# Swapping side chains on a minibinder for ribosomal protein uS8

The target is small ribosomal subunit protein uS8: MRHSLLADCLSTINNTEDVGKDECLVKASNLVLDVLKTIQREGYIGEFEEIKDGKGGKFKVKLLGKINKCKIIKPHFSVAKDEFEKWEKRYLPAKGLGVLIVSTSRGIMTHQQAKEEGVGGKLIAYIY

The starting binder is a helical miniprotein of 66 residues: QDAKRILKFLYYEFKKYPKKPRKLRKLIRLIEEIIKIVKDKFFKKILRIIIKFIKIHIAYLEYINQ

Here is the predicted structure of the unmutated complex.
């Protein structure tokens, strides 16, 4: 709980996908929410809903079996708008397969969206 | 060059869990996704051969666990 709810979230999702279960619970935060929205938009997870628990809340996430690996990137490397290809090659299995999650001045988005919008940011995670 | 990078990536994925059929089946699905985006027909053939090898390996693993 202390310093990376996103890391815990991605580990839970990764482990749940590895065993083939179709849902998991993750602790809520604004960063977790933004990342879940992003990877849902990319088709890696299904619906998710907030479950209030009198504390920080949780998300119940529907899993589709489409994630081979997801993991936080540490450190959060800074990436210029024209540097995504080298990081894509480092973390993703092939060109056009998988996504890097980037924290930009315009919010959390994929590296493809960041490139399209002409912004750089900090790499925070990868999924494929 | 791209082919070499992909093969290296697949080798590392296999090496992590070489005796886990569930993980190896996920690796097959990843290779199938790679085949969809690769344009080189010869490299596609290589990837399909790798899938065959992995399937045979899975069959062996499941046989010895019966």
């Amino acid at each position: 709980m202390r310093h990376s709810l996103l890391a815990d979230c991605l580990s839970t999702i990764n482990n749940t996908e590895d065993v083939g279960k179709d849902e998991c619970l993750v602790k809520a935060s604004n960063l977790v929410l933004d990342v879940l929205k992003t990877i849902q938009r990319e088709g890696y997870i299904g619906e998710f809903e907030e479950i209030k628990d009198g504390k920080g809340g949780k998300f119940k996430v529907k899993l589709l079996g489409k994630i081979n690996k997801c993991k936080i990137i540490k450190p959060h490397f800074s990436v210029a708008k024209d540097e995504f290809e080298k990081w894509e090659k480092r973390y993703l299995p092939a060109k056009g397969l998988g996504v890097l999650i980037v924290s930009t001045s315009r919010g959390i988005m994929t590296h493809q969206q960041a490139k399209e919008e002409g912004v750089g940011g900090k790499l925070i995670a990868y999924i494929y | 060059q791209d082919a070499k990078r992909i093969l290296k990536f697949l080798y590392y994925e296999f090496k992590k869990y070489p005796k886990k059929p569930r993980k190896l089946r996920k690796l097959i699905r990843l290779i199938e996704e790679i085949i969809k985006i690769v344009k080189d027909k010869f490299f596609k053939k290589i990837l399909r051969i790798i899938i065959k090898f992995i399937k045979i390996h899975i069959a062996y693993l499941e046989y010895i666990n019966q």

The site has two sides. On one, the target's loop from Leu92 to Leu97 and its strand residue Tyr128 offer nonpolar surface and exposed backbone, met by binder Arg5, Ile6, Phe9 and Glu13 from helix 1 and Leu30, Glu33 and Ile34 from helix 2. The other is more polar, running across target Glu17, Asp18, Val19, Ile67 and Asn68, and faces binder Arg22, Lys23 and Lys26 on helix 2.

All structures and binding changes here are computed, not measured, and reflect how a structure predictor rates each interface. Each mutant is compared with the reference, the best design up to that point.

## F9L + K26V

This pair is predicted to impair binding. In the reference, binder Phe9 rests against target Pro93 and Tyr128, while binder Lys26 hydrogen-bonds to the backbone of target Glu17 and Ile67. Leucine has no ring and valine no side-chain donor, so either could be responsible, though the mutant cannot be placed reliably. The starting design remains the reference.

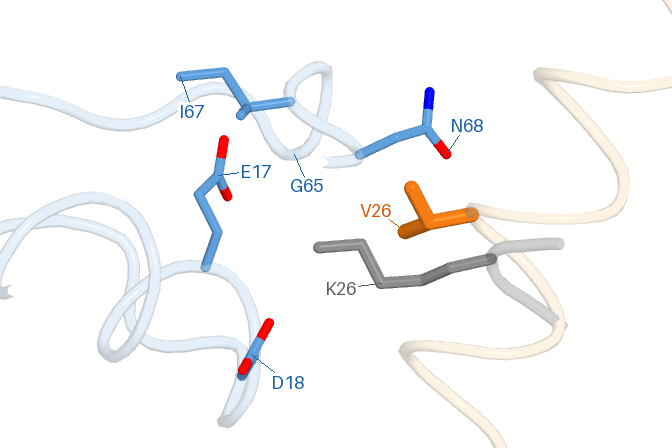
K26V near target Glu17, Asp18, Ile67 and Asn68, with the old side chain gray, the new one orange and target residues blue. Here and below, any dashes link polar atoms that lie close in one sampled model; the text goes by what most predictions agree on, which may be fewer bonds.

## I6Y + L30Q

The modelled interaction gets weaker, and neither swap is kept. Binder Ile6 normally touches target Ala94, and binder Leu30 sits among target Pro93, Leu97 and Tyr128. The new pose is uncertain, but tyrosine may crowd the loop, and glutamine brings a polar amide to a greasy patch.

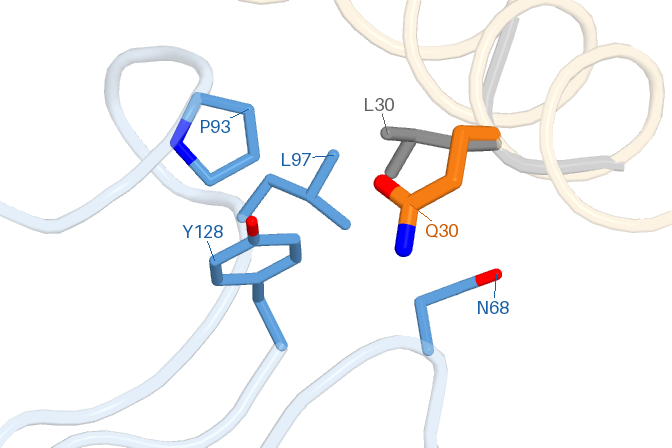
L30Q laid onto the reference pose, beside target Asn68, Pro93, Leu97 and Tyr128.

## Q1D + K23R

These swaps are predicted to be harmless but bring no gain, so the reference stands. Binder Gln1 has no lasting partner, whereas binder Lys23 forms a salt bridge with target Asp18. Arginine keeps the charge and could plausibly keep the bridge, although this complex is too uncertain to tell.

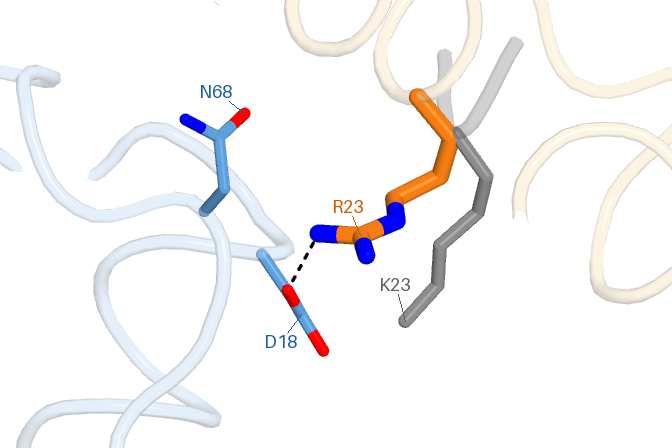
K23R beside target Asp18 and Asn68.

## R5Q + I37Y

This mutant is predicted to be harmful and is dropped. Binder Arg5 hydrogen-bonds to the backbone of target Lys89, Leu92 and Pro93, a network that the shorter, neutral glutamine probably cannot reproduce. Binder Ile37 only grazes target Ala94, Lys95 and Leu97, and tyrosine there adds considerable bulk. No dependable pose shows which matters more.

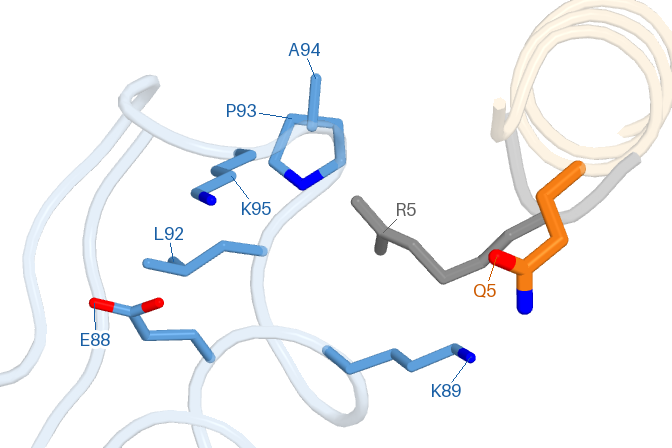
R5Q with target Lys89, Leu92, Pro93 and their neighbours.

## R22Y

R22Y is predicted to improve binding. The binder's arginine lies against target Val19, while the tyrosine settles on target Asp18 and Gly20, perhaps because a flat ring suits the exposed backbone around a glycine. Next door, binder Lys23 gains a hydrogen bond to the backbone of target Asn68. This mutant becomes the reference.

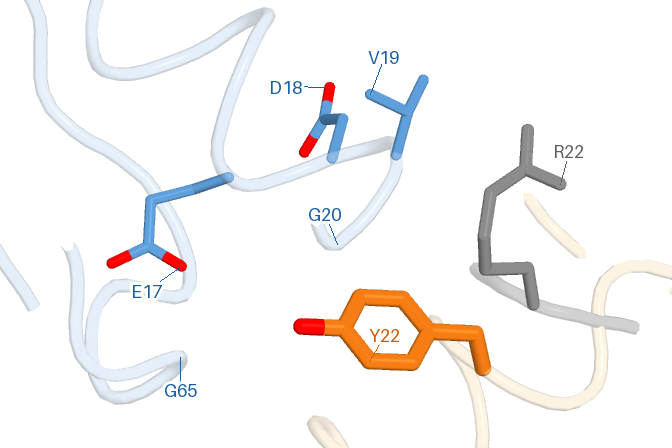
R22Y beside target Asp18, Val19 and Gly20.

## K26T + I37D

Here the modelled interaction gets much weaker, and both swaps are discarded. In the current reference, binder Lys26 makes its backbone hydrogen bonds, forms a salt bridge with target Glu17 and leans on target Gly65. Threonine lacks both the reach and the charge. Aspartate at binder position 37 may also sit poorly beside target Leu97, though the mutant's geometry is unresolved.

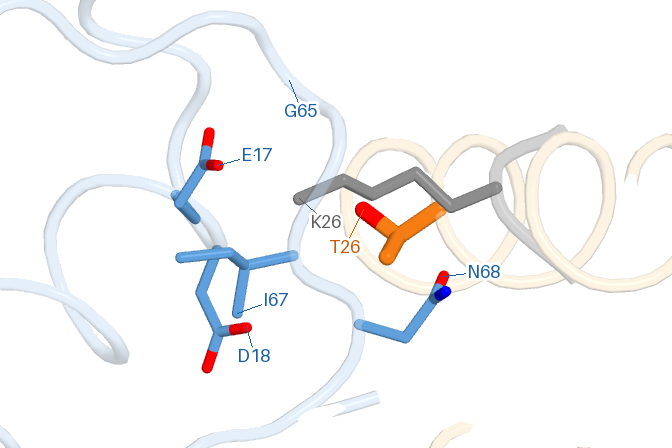
K26T with target Glu17, Gly65, Ile67 and Asn68.

## K26Q + I37Y

This combination is predicted to impair binding severely, leaving the reference unchanged. Glutamine can donate hydrogen bonds but cannot replace the salt bridge from binder Lys26 to target Glu17. That suggests charge matters, but the docking is unreliable, and tyrosine at binder position 37, near target Gly96 and Leu97, may share the blame.

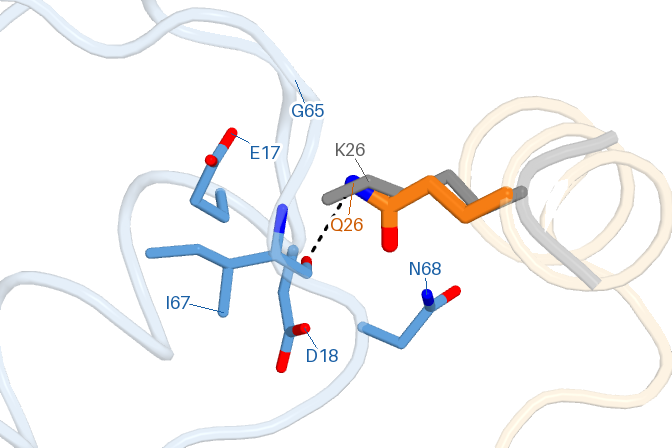
K26Q facing target Glu17, Gly65, Ile67 and Asn68.

## K23R + K26R

The double arginine swap is predicted to be harmful and is not retained. Both binder positions stay positive opposite target Asp18 and Glu17, so charge alone seems insufficient. Since K23R was tolerated alongside Q1D, suspicion falls on position 26, where a broad guanidinium may not fit the backbone groups that receive lysine's compact amine. There is no trustworthy pose to confirm it.

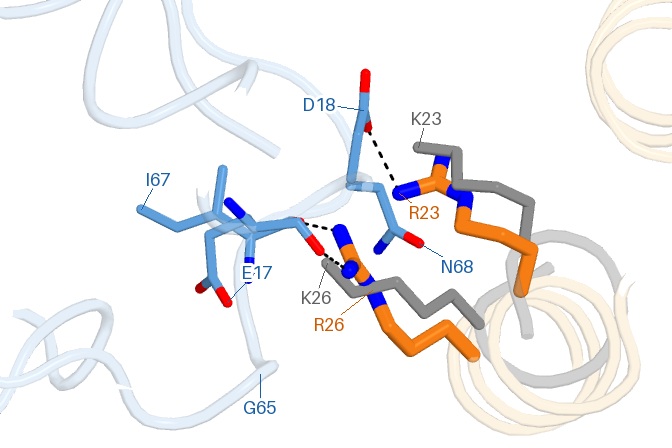
K26R and K23R near target Glu17, Asp18, Ile67 and Asn68.

## I6F + L30V

Predicted binding is impaired, so the reference holds. Both swaps preserve nonpolar character but alter shape. Phenylalanine may be too large where binder Ile6 meets target Ala94, and valine too short to span target Asn68, Leu97 and Tyr128 as binder Leu30 does. The new contacts cannot be assigned.

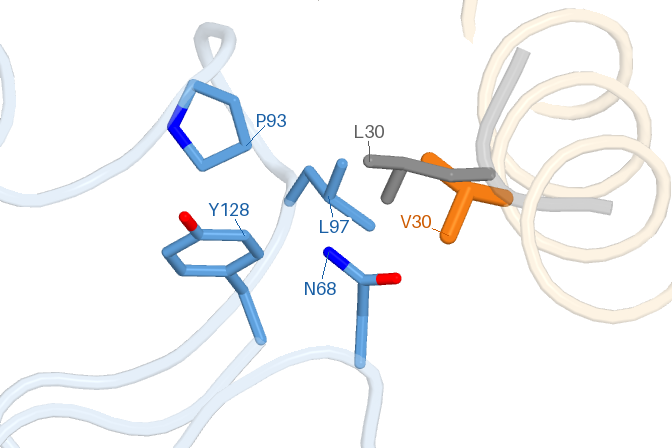
L30V among target Asn68, Pro93, Leu97 and Tyr128.

## F9L + E33Y

With these swaps the modelled interaction gets weaker, and they are set aside. The binder again gives up the ring that meets target Pro93 and Tyr128, and also replaces Glu33, which lies along target Leu97. Placement is uncertain, but both mutants carrying F9L fare worse, consistent with a preference for an aromatic there.

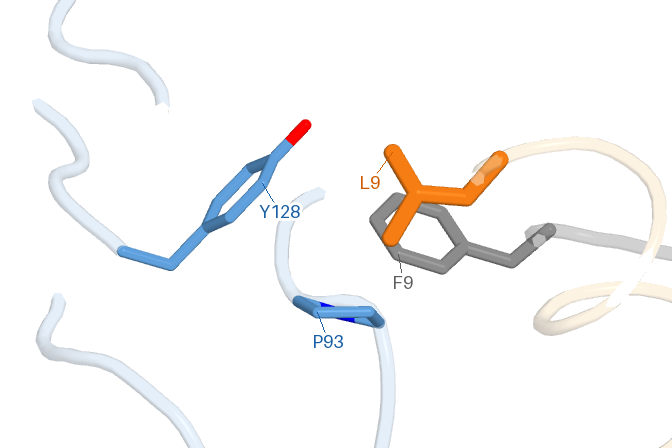
F9L opposite target Pro93 and Tyr128.

## D2E + I34V

This pair is predicted to be helpful. Binder Asp2 has no steady contact, but the longer glutamate hydrogen-bonds to the backbone of target Lys95. Binder Val34 only brushes target Ala94 and Leu97, where isoleucine rested on the latter, and binder Phe9 gains contact with target Leu92. The smaller valine may let the loop settle differently, though neither swap is tested alone. Both enter the reference.

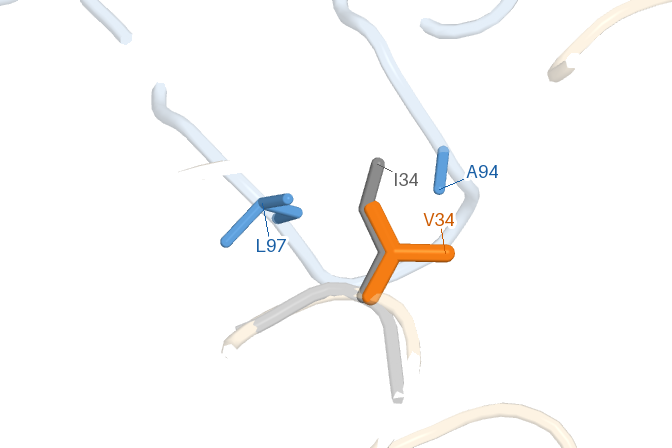
I34V beside target Ala94 and Leu97.

## Y17F + K39E

The modelled interaction is essentially unchanged, and the reference stays. Binder Tyr17, in a loop, hydrogen-bonds to target Asp18; phenylalanine loses the hydroxyl but lies against the same residue, so that bond looks dispensable. Binder position 39 makes no lasting contact with either charge.

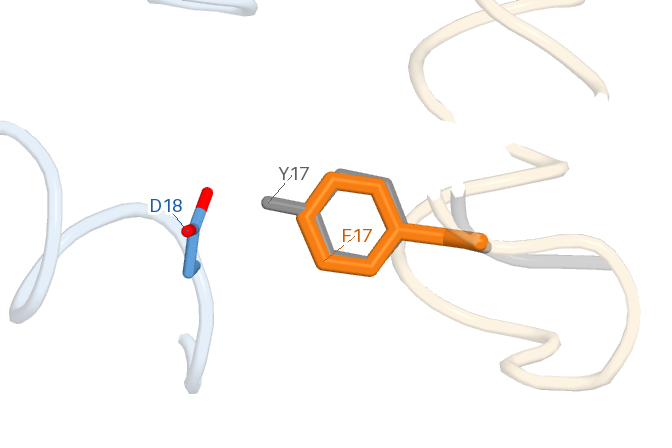
Y17F next to target Asp18.

## K23R + I37L

Together these are predicted to improve binding, and both are carried forward. Binder Arg23 keeps lysine's salt bridge to target Asp18 and its hydrogen bond to the backbone of target Asn68. The visible difference is at binder position 37, where leucine turns a glancing contact into real packing against target Gly96 and Leu97. Branching farther from the backbone may suit this gap, though arginine could contribute too.

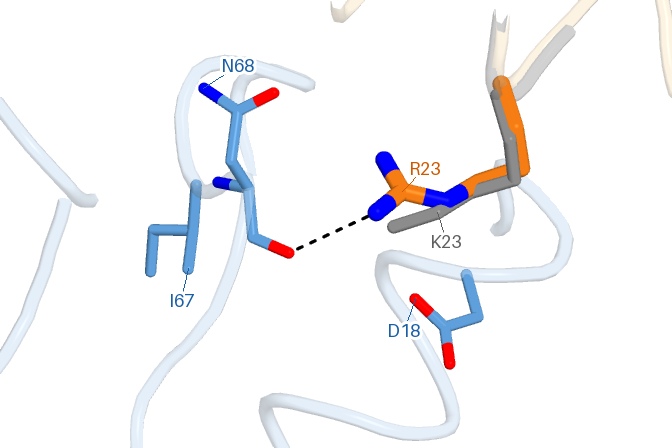
K23R with target Asp18, Ile67 and Asn68.

## Y22P + R23T

This mutant is predicted to be very harmful and goes no further. It removes the binder's ring over target Gly20 and the arginine linking target Asp18 and Asn68. Proline might also distort the start of helix 2. No reliable complex emerges, but losing neighbouring anchors is a reasonable explanation.

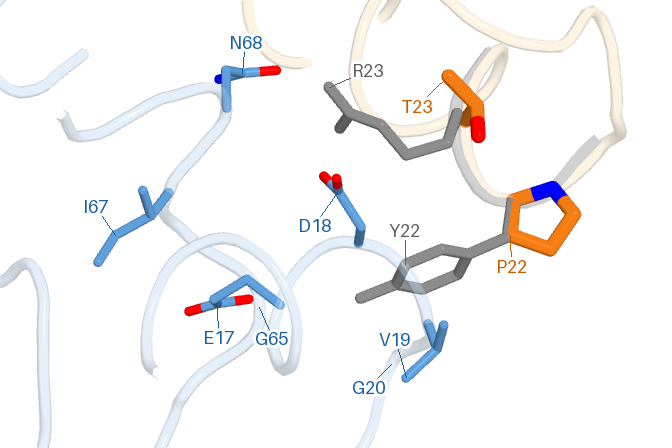
Y22P and R23T laid onto the reference pose, near target Asp18, Gly20 and Asn68.

## Q1S + N65A

The modelled interaction gets stronger, making this mutant the reference. These positions lie at opposite ends of the binder chain, and neither holds a contact with the target before or after. The contacts do not explain the gain.

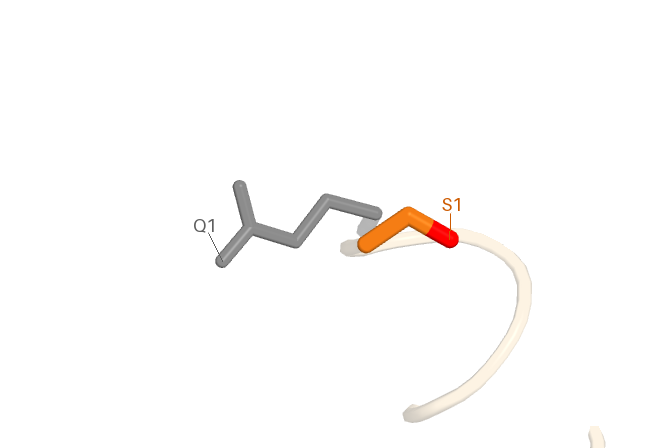
Q1S, with no target residue close enough to draw.

## R23K + I49A

These swaps are predicted to impair binding and are not adopted. Binder Lys23 makes the same contacts as arginine with target Asp18 and Asn68, and binder position 49, on helix 3, has no steady partner either way. Elsewhere, binder Phe9 loses target Tyr91, and binder Lys16 loses a hydrogen bond to target Tyr128. Trimming Ile49 might shift the binder's helices.

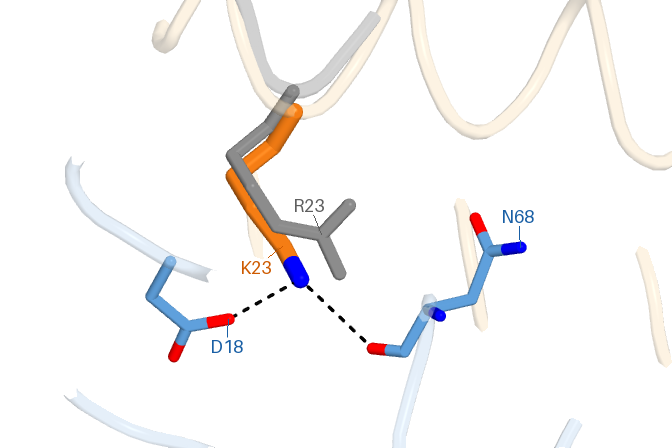
R23K beside target Asp18 and Asn68.

## P21A + D40S

The pair is predicted to be harmful, so the reference is retained. Neither binder position engages the target directly, yet binder Phe9 and Lys16 again lose their respective contacts with target Tyr91 and Tyr128. Changes near the ends of helix 2 may act indirectly through the binder's shape.

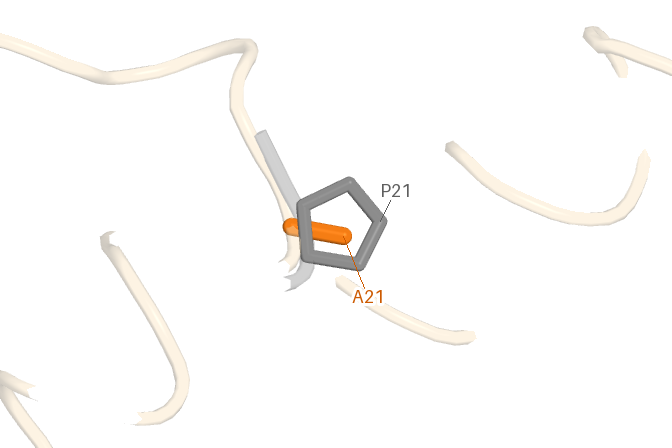
P21A, with no target residue near enough to show.

## I6N

On its own, I6N makes the modelled interaction much weaker and is rejected. Asparagine trades the binder's nonpolar contact with target Ala94 for a hydrogen bond to the backbone of target Pro93. Binder Arg5 rearranges, moving a backbone bond from target Lys89 to Glu88 and leaning on target Pro93 and Ala94. Binder Lys16 loses its bond to target Tyr128, and binder Leu37 leaves target Gly96. The new hydrogen bond apparently cannot repay the disturbed packing.

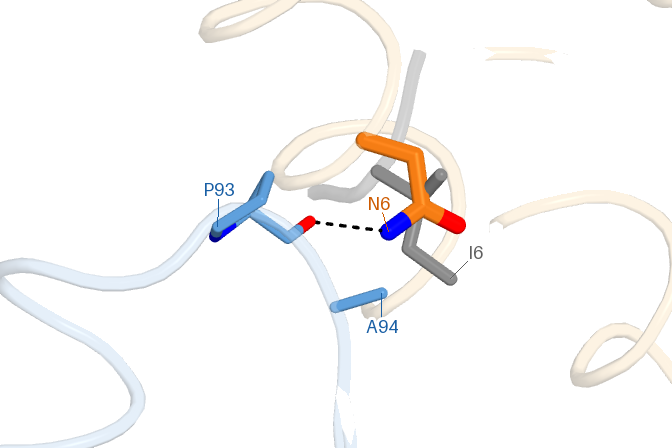
I6N beside target Pro93 and Ala94.

## The final design and what uS8 wants

The best design carries Q1S + D2E + R22Y + K23R + I34V + I37L + N65A: SEAKRILKFLYYEFKKYPKKPYRLRKLIRLIEEVIKLVKDKFFKKILRIIIKFIKIHIAYLEYIAQ

It is predicted to bind far better than the starting design, with a confidently modelled interface.

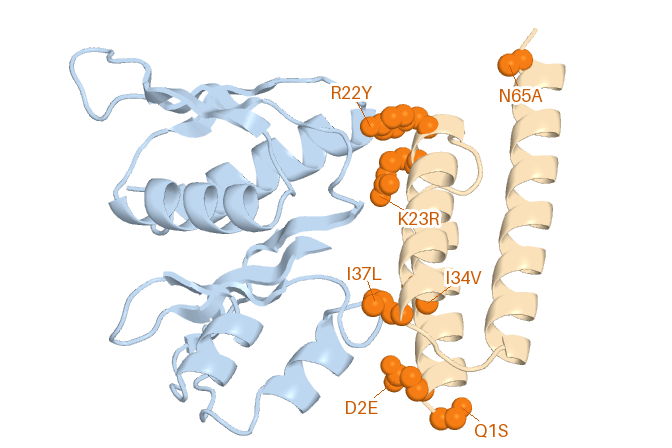
The whole final complex, with the target pale blue, the binder pale orange and side chains that differ from the start as orange spheres.

Against the target's loop and Tyr128, the predictions favor closely fitted nonpolar side chains. Binder Ile6 and Val34 meet target Ala94, the ring of binder Phe9 covers target Tyr91, Leu92, Pro93 and Tyr128, and binder Leu30 and Leu37 both reach target Leu97. Around them, binder Arg5 grips the target's backbone, while binder Glu13 and Lys16 hydrogen-bond to target Tyr128.

On the acidic side, they favor tyrosine at binder position 22 over target Asp18 and Gly20, a long cation at position 23 for target Asp18, and lysine at position 26 for target Glu17 and the nearby backbone.

The predictions argue against polar residues in the nonpolar patch, bulky aromatics at binder positions 6 and 37, and replacing binder Arg5, Phe9, Lys26 or Leu30. Only R22Y and I6N are tested alone, so the other preferences are inferred from pairs and contacts. Swaps with no direct target contact also move predicted binding in both directions and should not be assumed harmless.